# Mutating an antibody Fv against an ANR family regulator

The target is an ANR family transcriptional regulator from *Aeromonas enteropelogenes*.

Target sequence: MNFSKKVNPNGYRALSDRAVKLERNGEYSAASDMWQRAQLVAKDIRNREWARARKVWCRNKANKVLAADMQAQSQAAPRGCK

Starting Fv, numbered sequentially along each chain: VH: QVQLKQSGAELVRPGASVKLSCKASGYTFTYFIMNWLKKRPGQGLEWIARINPRKGGVYYNENFKDKATLTAEKSSSNVYMQLSSLTSEDSAVYFCAREYKTIGLSTSFGLGVWGTGTTVTVSS VL: DIVMTQSQKFMSTSGGDRVSITCKTSQNIGNNVAWFQQKPGQSPKLLIYSASNRFTGVSDRFTGSGSGTEFIFTISYAQSEDLADYFCHQYYDPNLTFGAGTKLELK

Folding the sequences together gives this model.
């Protein structure tokens, strides 16, 4: 039986698979939100804790990328001529 | 100002391929995800795919994974979409659209900036 | 996929009236809804995001409300420049989806 064709699109496995794909694409904010959705539907405590950990990691990564981008933008476009 | 300028209209025959372009200006190209969308008359917009120009990774709508191929060229701030094996069902206006993010947040709030649109007509 | 349903394909205005457009979703999406205006031959313009936040430069005549599975877009005093297509969009799921649109036309 092809297990992948019967996956609940709102179940933990489907949401976690999508979250991983978003991480790999560098979409860390979207991945964090998807991990939160996965955490909320996880029935297994190990899955719930994994999703929580990935959610936090992705949120932190998204914030680090944002901070780095904002710093680079500020240095490339000086604000001294106000 | 942020602008997305798309390539001109295409008249093509069934079975051919076409490559559409979307030139970004007024912002740092690698900081924002770019999307492609399809609009047919009397139908809602369909999301095709999006590309992260920093990494070159693409997230496809499953319905378009065998139809569309997205690429980005950082040096020219261009995103491209190639449509293959064209049929009359591919006749549409195609838009590129950039994600919207507010200042100080990493969260995307959907699509904020839209390209000018490219009409593709597939005729026998 | 998350289905976005706009039950009204057309709406009419005589000008100066209040116009409301409803978008229903096939599942709870929180406030992850945007509203767009599109005039013939033009690109869509973002009016509302996060269900109720006006995009920069958008008239306060345009408001959004709702959450979960039902969202309402309102024009408080319809003007001739408001004749256009209006559609909802969800960004809760990475597979983005859109309503089919509601055309606002002159009565």
């Amino acid at each position: 039986m092809n297990f992948s064709k019967k996956v609940n699109p709102n179940g933990y496995r489907a949401l976690s698979d999508r979250a991983v794909k978003l991480e790999r694409n560098g979409e860390y904010s979207a991945a964090s939100d998807m991990w939160q959705r996965a955490q909320l539907v996880a029935k297994d405590i190990r899955n719930r804790e994994w999703a929580r950990a990935r959610k936090v990691w992705c949120r932190n990564k998204a914030n680090k990328v944002l901070a780095a981008d904002m710093q680079a933008q500020s240095q490339a476009a000086p604000r001294g001529c106000k | 100002q942020v602008q997305l300028k798309q390539s001109g209209a295409e008249l093509v025959r069934p079975g051919a391929s076409v490559k559409l372009s979307c030139k970004a200006s007024g912002y740092t190209f690698t900081y924002f995800i770019m999307n492609w969308l399809k609009k047919r008359p009397g139908q809602g917009l369909e999301w095709i795919a999006r590309i992260n120009p920093r990494k070159g990774g693409v997230y496809y709508n499953e319905n378009f994974k065998d139809k569309a191929t997205l690429t980005a060229e950082k040096s020219s701030s261009n995103v491209y979409m190639q449509l293959s094996s064209l049929t009359s069902e591919d006749s549409a206006v195609y838009f590129c659209a950039r994600e919207y993010k507010t200042i100080g947040l990493s969260t995307s709030f959907g699509l904020g900036v839209w390209g000018t649109g490219t009409t593709v007509t597939v005729s026998s | 996929d998350i289905v976005m349903t706009q039950s009204q394909k057309f709406m009419s205005t005589s000008g100066g009236d209040r116009v409301s457009i409803t978008c229903k979703t096939s599942q709870n999406i929180g406030n992850n809804v945007a509203w767009f205006q599109q005039k013939p031959g033009q690109s869509p313009k973002l009016l509302i995001y996060s269900a109720s936040n006006r995009f920069t430069g958008v008239s306060d005549r345009f408001t959004g409300s709702g959450s979960g599975t039902e969202f309402i877009f309102t024009i408080s005093y319809a003007q001739s420049e408001d004749l256009a297509d209006y559609f909802c969009h969800q960004y809760y799921d990475p597979n983005l989806t859109f309503g089919a649109g509601t055309k606002l036309e002159l009565k």

All structures and outcomes here are computational predictions, judged at the binding interface rather than measured.

## Design 1: heavy-chain Y31W/I33F/Y59I

What follows from enlarging two CDR-H1 residues and removing a CDR-H2 ring?

Prediction: These mutations are expected to hurt greatly. At the start, heavy-chain Y31 lies against target D69 and Q73, I33 against target E27, and Y59 against target K21 and L22. The variant cannot be placed reliably, so crowding and lost packing are only possible causes.

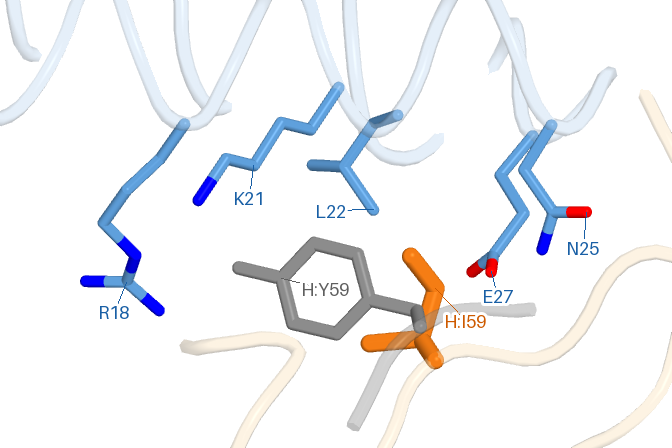
Heavy-chain Y59I, with the old side chain gray, the new one orange, and target K21, L22 and their neighbours blue. Dashes in these pictures mark polar contacts in a single prediction; the discussion ignores those that don't recur across predictions.

## Design 2: heavy-chain Y31F/I33D

How does CDR-H1 fare with one hydroxyl fewer and a new acid?

Prediction: The pair is expected to hurt badly. Aspartate would put negative charge where isoleucine meets target E27. Repulsion is plausible, though the new contacts are uncertain.

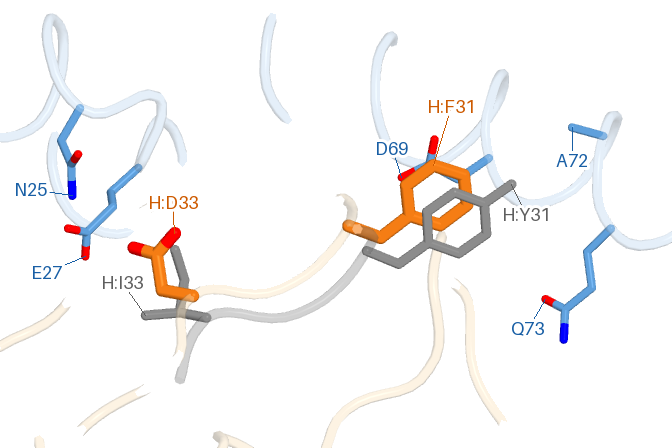
Heavy-chain Y31F/I33D laid onto the earlier pose, near target E27, D69 and Q73.

## Design 3: heavy-chain R54V/L105Y/T107E

What if CDR-H2 loses an arginine while CDR-H3 gains a ring and an acid?

Prediction: This is expected to hurt a great deal. Valine cannot keep the arginine's salt bridge to target D69, which may matter more than the faint contacts of heavy-chain L105 and T107 with target L66 and S29. No dependable pose emerges to check this.

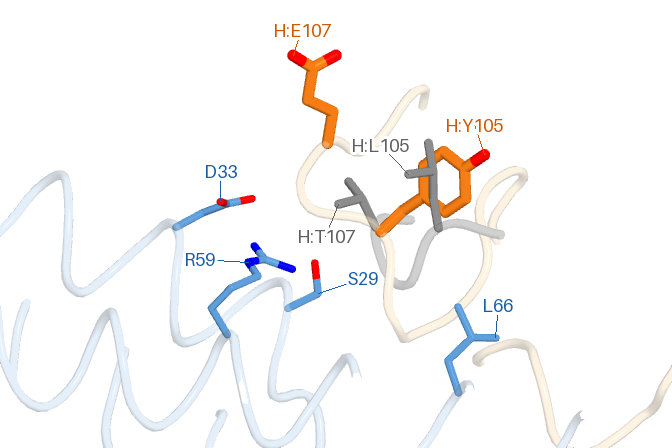
Heavy-chain L105Y/T107E beside target S29, D33, R59 and L66.

## Design 4: heavy-chain R50L/R54P/G57P

What do a leucine and two prolines do in CDR-H2?

Prediction: They are expected to hurt severely. Both arginines that pair with target E27 and D69 disappear, as does a glycine grazing target N25. The prolines might also distort the loop, but the binding geometry is unresolved.

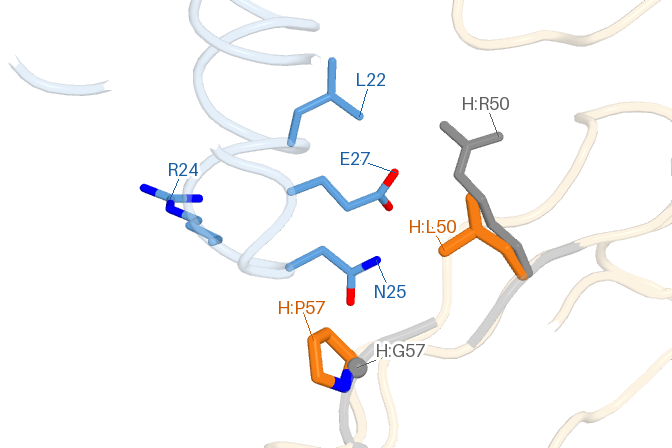
Heavy-chain R50L/G57P superimposed on the earlier pose, with target N25 and E27.

## Design 5: heavy-chain S106F and light-chain Q27L

What happens when polar residues in CDR-H3 and CDR-L1 turn hydrophobic?

Prediction: The exchange is expected to hurt. The serine brushes target S29, R59, A62, N63 and L66, and the glutamine skims target N10 and R37. These largely polar surroundings may disfavor greasy groups, although the variant's placement is uncertain.

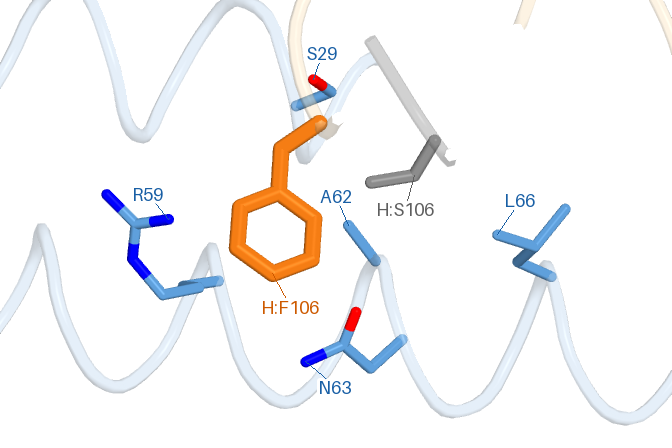
Heavy-chain S106F among target S29, R59, A62, N63 and L66.

## Design 6: heavy-chain R50S/S106A

What comes of trimming side chains in CDR-H2 and CDR-H3?

Prediction: Trimming them is expected to hurt greatly. Serine cannot replace the arginine's packing and salt bridge with target E27. That seems a likelier cause than altering the lightly engaged heavy-chain S106, but no trustworthy pose confirms it.

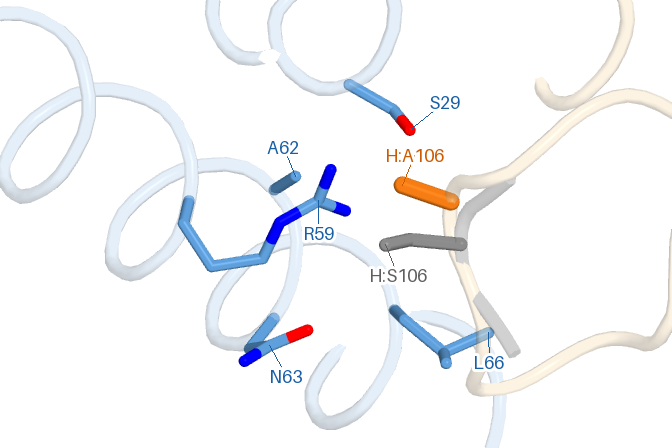
Heavy-chain S106A overlaid on the earlier pose, near target S29, A62 and N63.

## Design 7: heavy-chain N52Q/S106N/T107N

How does a longer amide in CDR-H2 combine with two new amides in CDR-H3?

Prediction: Together they are expected to hurt sharply. Heavy-chain N52 rests on target N25 and hydrogen-bonds to its backbone, while the other two barely reach the target. Glutamine may overshoot that bond, though its position cannot be established.

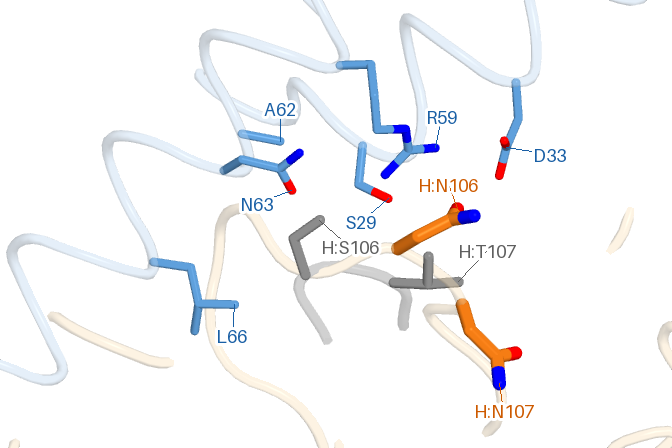
Heavy-chain S106N/T107N placed on the earlier pose, beside target S29, R59 and N63.

## Design 8: heavy-chain Y31H/I33L

What if CDR-H1 takes a smaller ring and a differently branched hydrocarbon?

Prediction: This pair is expected to help, and it replaces the start as the running best. Histidine keeps the packing against target D69 but not Q73, and leucine still meets target E27. A subtly better fit is possible, but the contacts do not explain the gain.

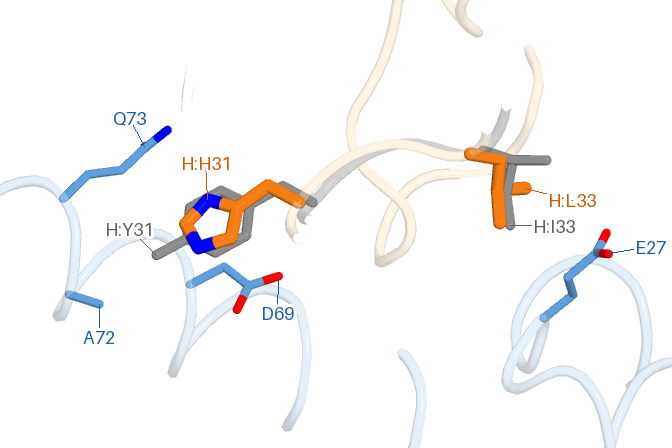
Heavy-chain Y31H/I33L with target E27, D69, A72 and Q73.

## Design 9: heavy-chain H31N/L33I

What follows when that histidine becomes asparagine and the isoleucine returns?

Prediction: The change is expected to hurt heavily. Asparagine only grazes target D69, while isoleucine packs against target E27 as leucine does. This suggests that the ring is useful, although the two mutations are not separated.

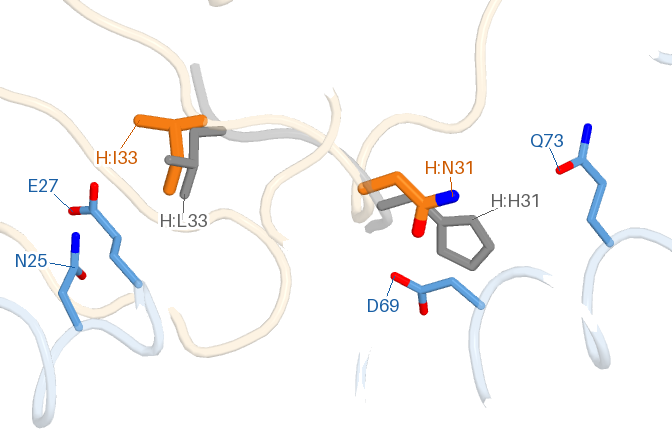
Heavy-chain H31N/L33I near target E27 and D69.

## Design 10: heavy-chain I103L and light-chain N32K

How do a leucine in CDR-H3 and a lysine in CDR-L1 fare?

Prediction: They are expected to help, and both join the running best. Where isoleucine brushes target G26, leucine settles against target L66 and M70, although heavy-chain L105 loses the packing it has by now on L66. Neither residue at light-chain 32 makes steady contact, so the hydrophobic fit is the likelier, unproven, explanation.

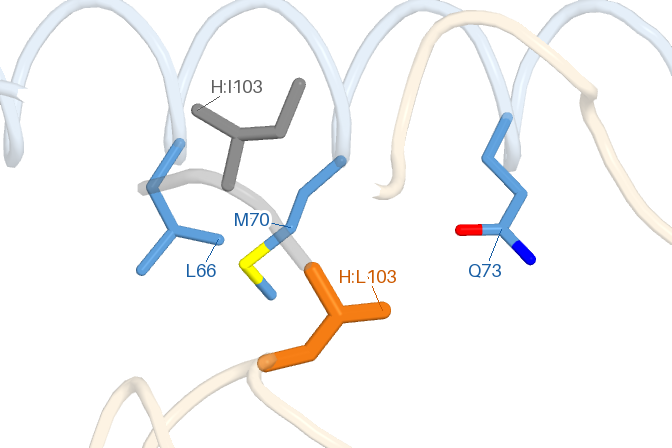
Heavy-chain I103L near target L66, M70 and Q73, with the old binder laid onto the new pose.

## Design 11: heavy-chain K55N/L105S

What do shorter, neutral polar residues do in CDR-H2 and CDR-H3?

Prediction: They are expected to make little difference and are not kept. Lysine's hydrogen bond to target Y28 gives way to faint contacts with target R24, N25 and G26. Serine, replacing a disengaged leucine, adds a backbone hydrogen bond to target S29, perhaps offsetting the loss.

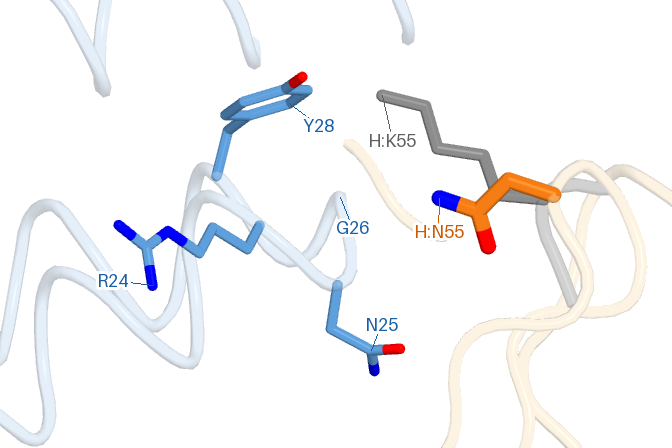
Heavy-chain K55N beside target R24, N25, G26 and Y28.

## Design 12: heavy-chain V58L and light-chain P94I

What happens with larger hydrophobic residues in CDR-H2 and CDR-L3?

Prediction: These are expected to hurt badly. The valine's backbone hydrogen-bonds to target N25, and the proline nestles against target L22 and M34. Losing the rigid ring might unsettle CDR-L3, but the variant has no reliable arrangement to inspect.

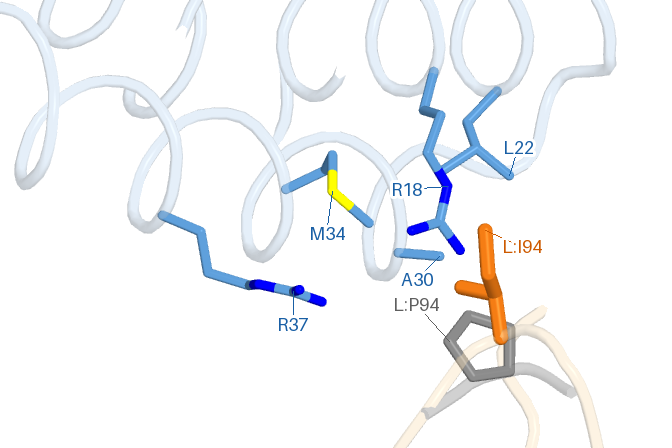
Light-chain P94I among target R18, L22, M34 and R37.

## Design 13: heavy-chain T102P/L105S and light-chain N95V

What comes of mutating CDR-H3 and CDR-L3 residues that hardly meet the target?

Prediction: The trio is expected to help and enters the running best. Heavy-chain 102 still lacks steady contact, the serine now grazes target L66, and the valine drops asparagine's faint touch on target R18. Nearby, light-chain Y92 gains a hydrogen bond to target R37 and light-chain P94 adds packing on R18, while light-chain D93 loses its salt bridge to R37. The benefit may be indirect, through loop shape.

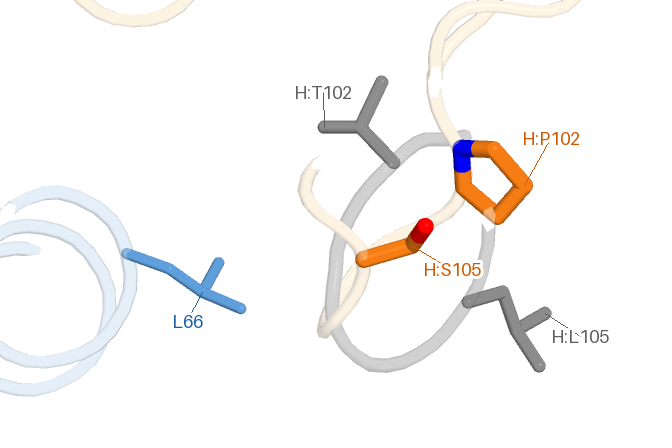
Heavy-chain T102P/L105S with target L66.

## Design 14: heavy-chain H31G/V58T/S106R

What if CDR-H1 loses a ring, CDR-H2 gains a hydroxyl and CDR-H3 gains an arginine?

Prediction: On balance, this is expected to hurt. Threonine and arginine retain the backbone hydrogen bonds to target N25 and S29, and arginine adds packing on target S29 and A62 plus a hydrogen bond to N63. Glycine, however, scarcely reaches target D69, a loss that may outweigh those additions.

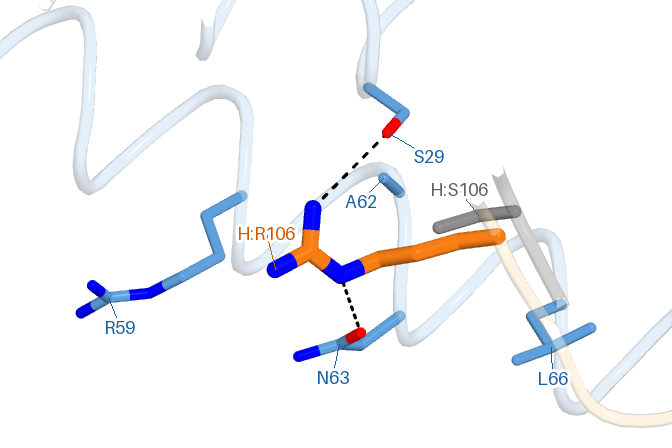
Heavy-chain S106R beside target S29, A62 and N63.

## Design 15: heavy-chain G57E and light-chain Q27N

How does an acid in CDR-H2 combine with a shorter amide in CDR-L1?

Prediction: The combination is expected to hurt. Glutamate packs against target N25, which glycine only skims, but asparagine loses glutamine's hydrogen bond to target N10. Shorter reach or lost glycine flexibility could be responsible.

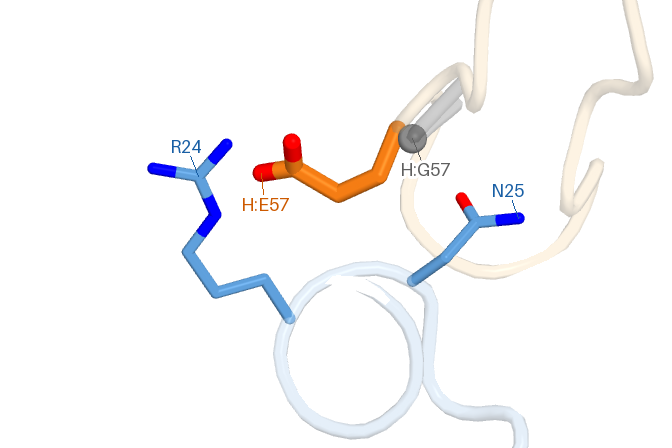
Heavy-chain G57E near target R24 and N25.

## Design 16: heavy-chain G104S/S105H

What results from enlarging two adjacent CDR-H3 residues?

Prediction: Doing so is expected to hurt greatly. Serine packs against target A62 and L66, where glycine brushes L66 and M70. Histidine trades a light touch on target L66 for a backbone hydrogen bond to target S29. These contacts do not explain the setback; the loop may need its glycine.

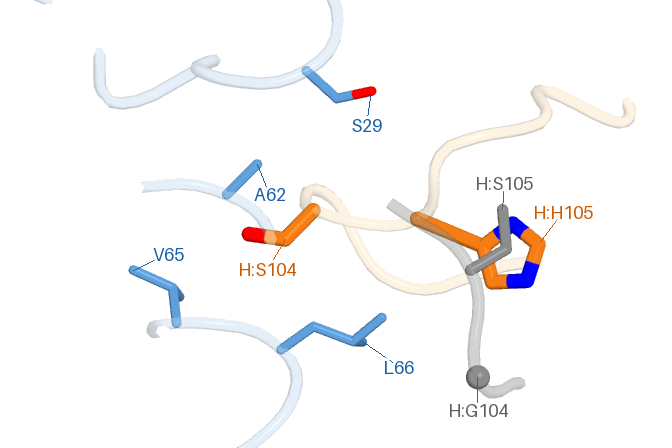
Heavy-chain G104S/S105H near target S29, A62 and L66, with the old binder laid onto the new pose.

## The resulting Fv

Design 13 is the overall best. It carries heavy-chain Y31H/I33L/T102P/I103L/L105S and light-chain N32K/N95V, which together are expected to help greatly relative to the start. Its interface is predicted with confidence.

Final sequence: VH: QVQLKQSGAELVRPGASVKLSCKASGYTFTHFLMNWLKKRPGQGLEWIARINPRKGGVYYNENFKDKATLTAEKSSSNVYMQLSSLTSEDSAVYFCAREYKPLGSSTSFGLGVWGTGTTVTVSS VL: DIVMTQSQKFMSTSGGDRVSITCKTSQNIGNKVAWFQQKPGQSPKLLIYSASNRFTGVSDRFTGSGSGTEFIFTISYAQSEDLADYFCHQYYDPVLTFGAGTKLELK

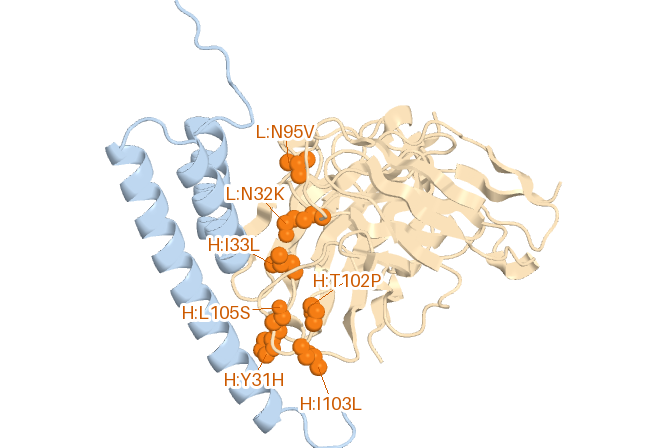
The final complex, with the target pale blue, the binder pale orange and side chains that differ from the start as orange spheres.

## What this target wants from a binder

The predictions favor meeting each of two target acids with an arginine and a packing partner. Target E27 takes heavy-chain R50 and the aliphatic L33, while target D69 takes heavy-chain R54 and the compact ring of H31.

Around these, the favored design keeps hydrogen bonds from heavy-chain N52 and the V58 backbone to target N25, from the heavy-chain S106 backbone to target S29, and from light-chain Q27 to target N10. Rings cover the helices: heavy-chain Y59 on target K21 and L22, light-chain Y92 on target R37, and light-chain P94 on target R18, L22 and M34. Light-chain D93 supplies an acid for target R18.

Since the mutations come in groups, the cautions are inferences. The predictions disfavor removing either arginine, putting an acid or an aromatic at heavy-chain 33, losing the rings at heavy-chain 31 or light-chain 94, and replacing heavy-chain G57 or G104. They favor modest reshaping around the existing anchors, and extra contacts alone do not ensure better predicted binding.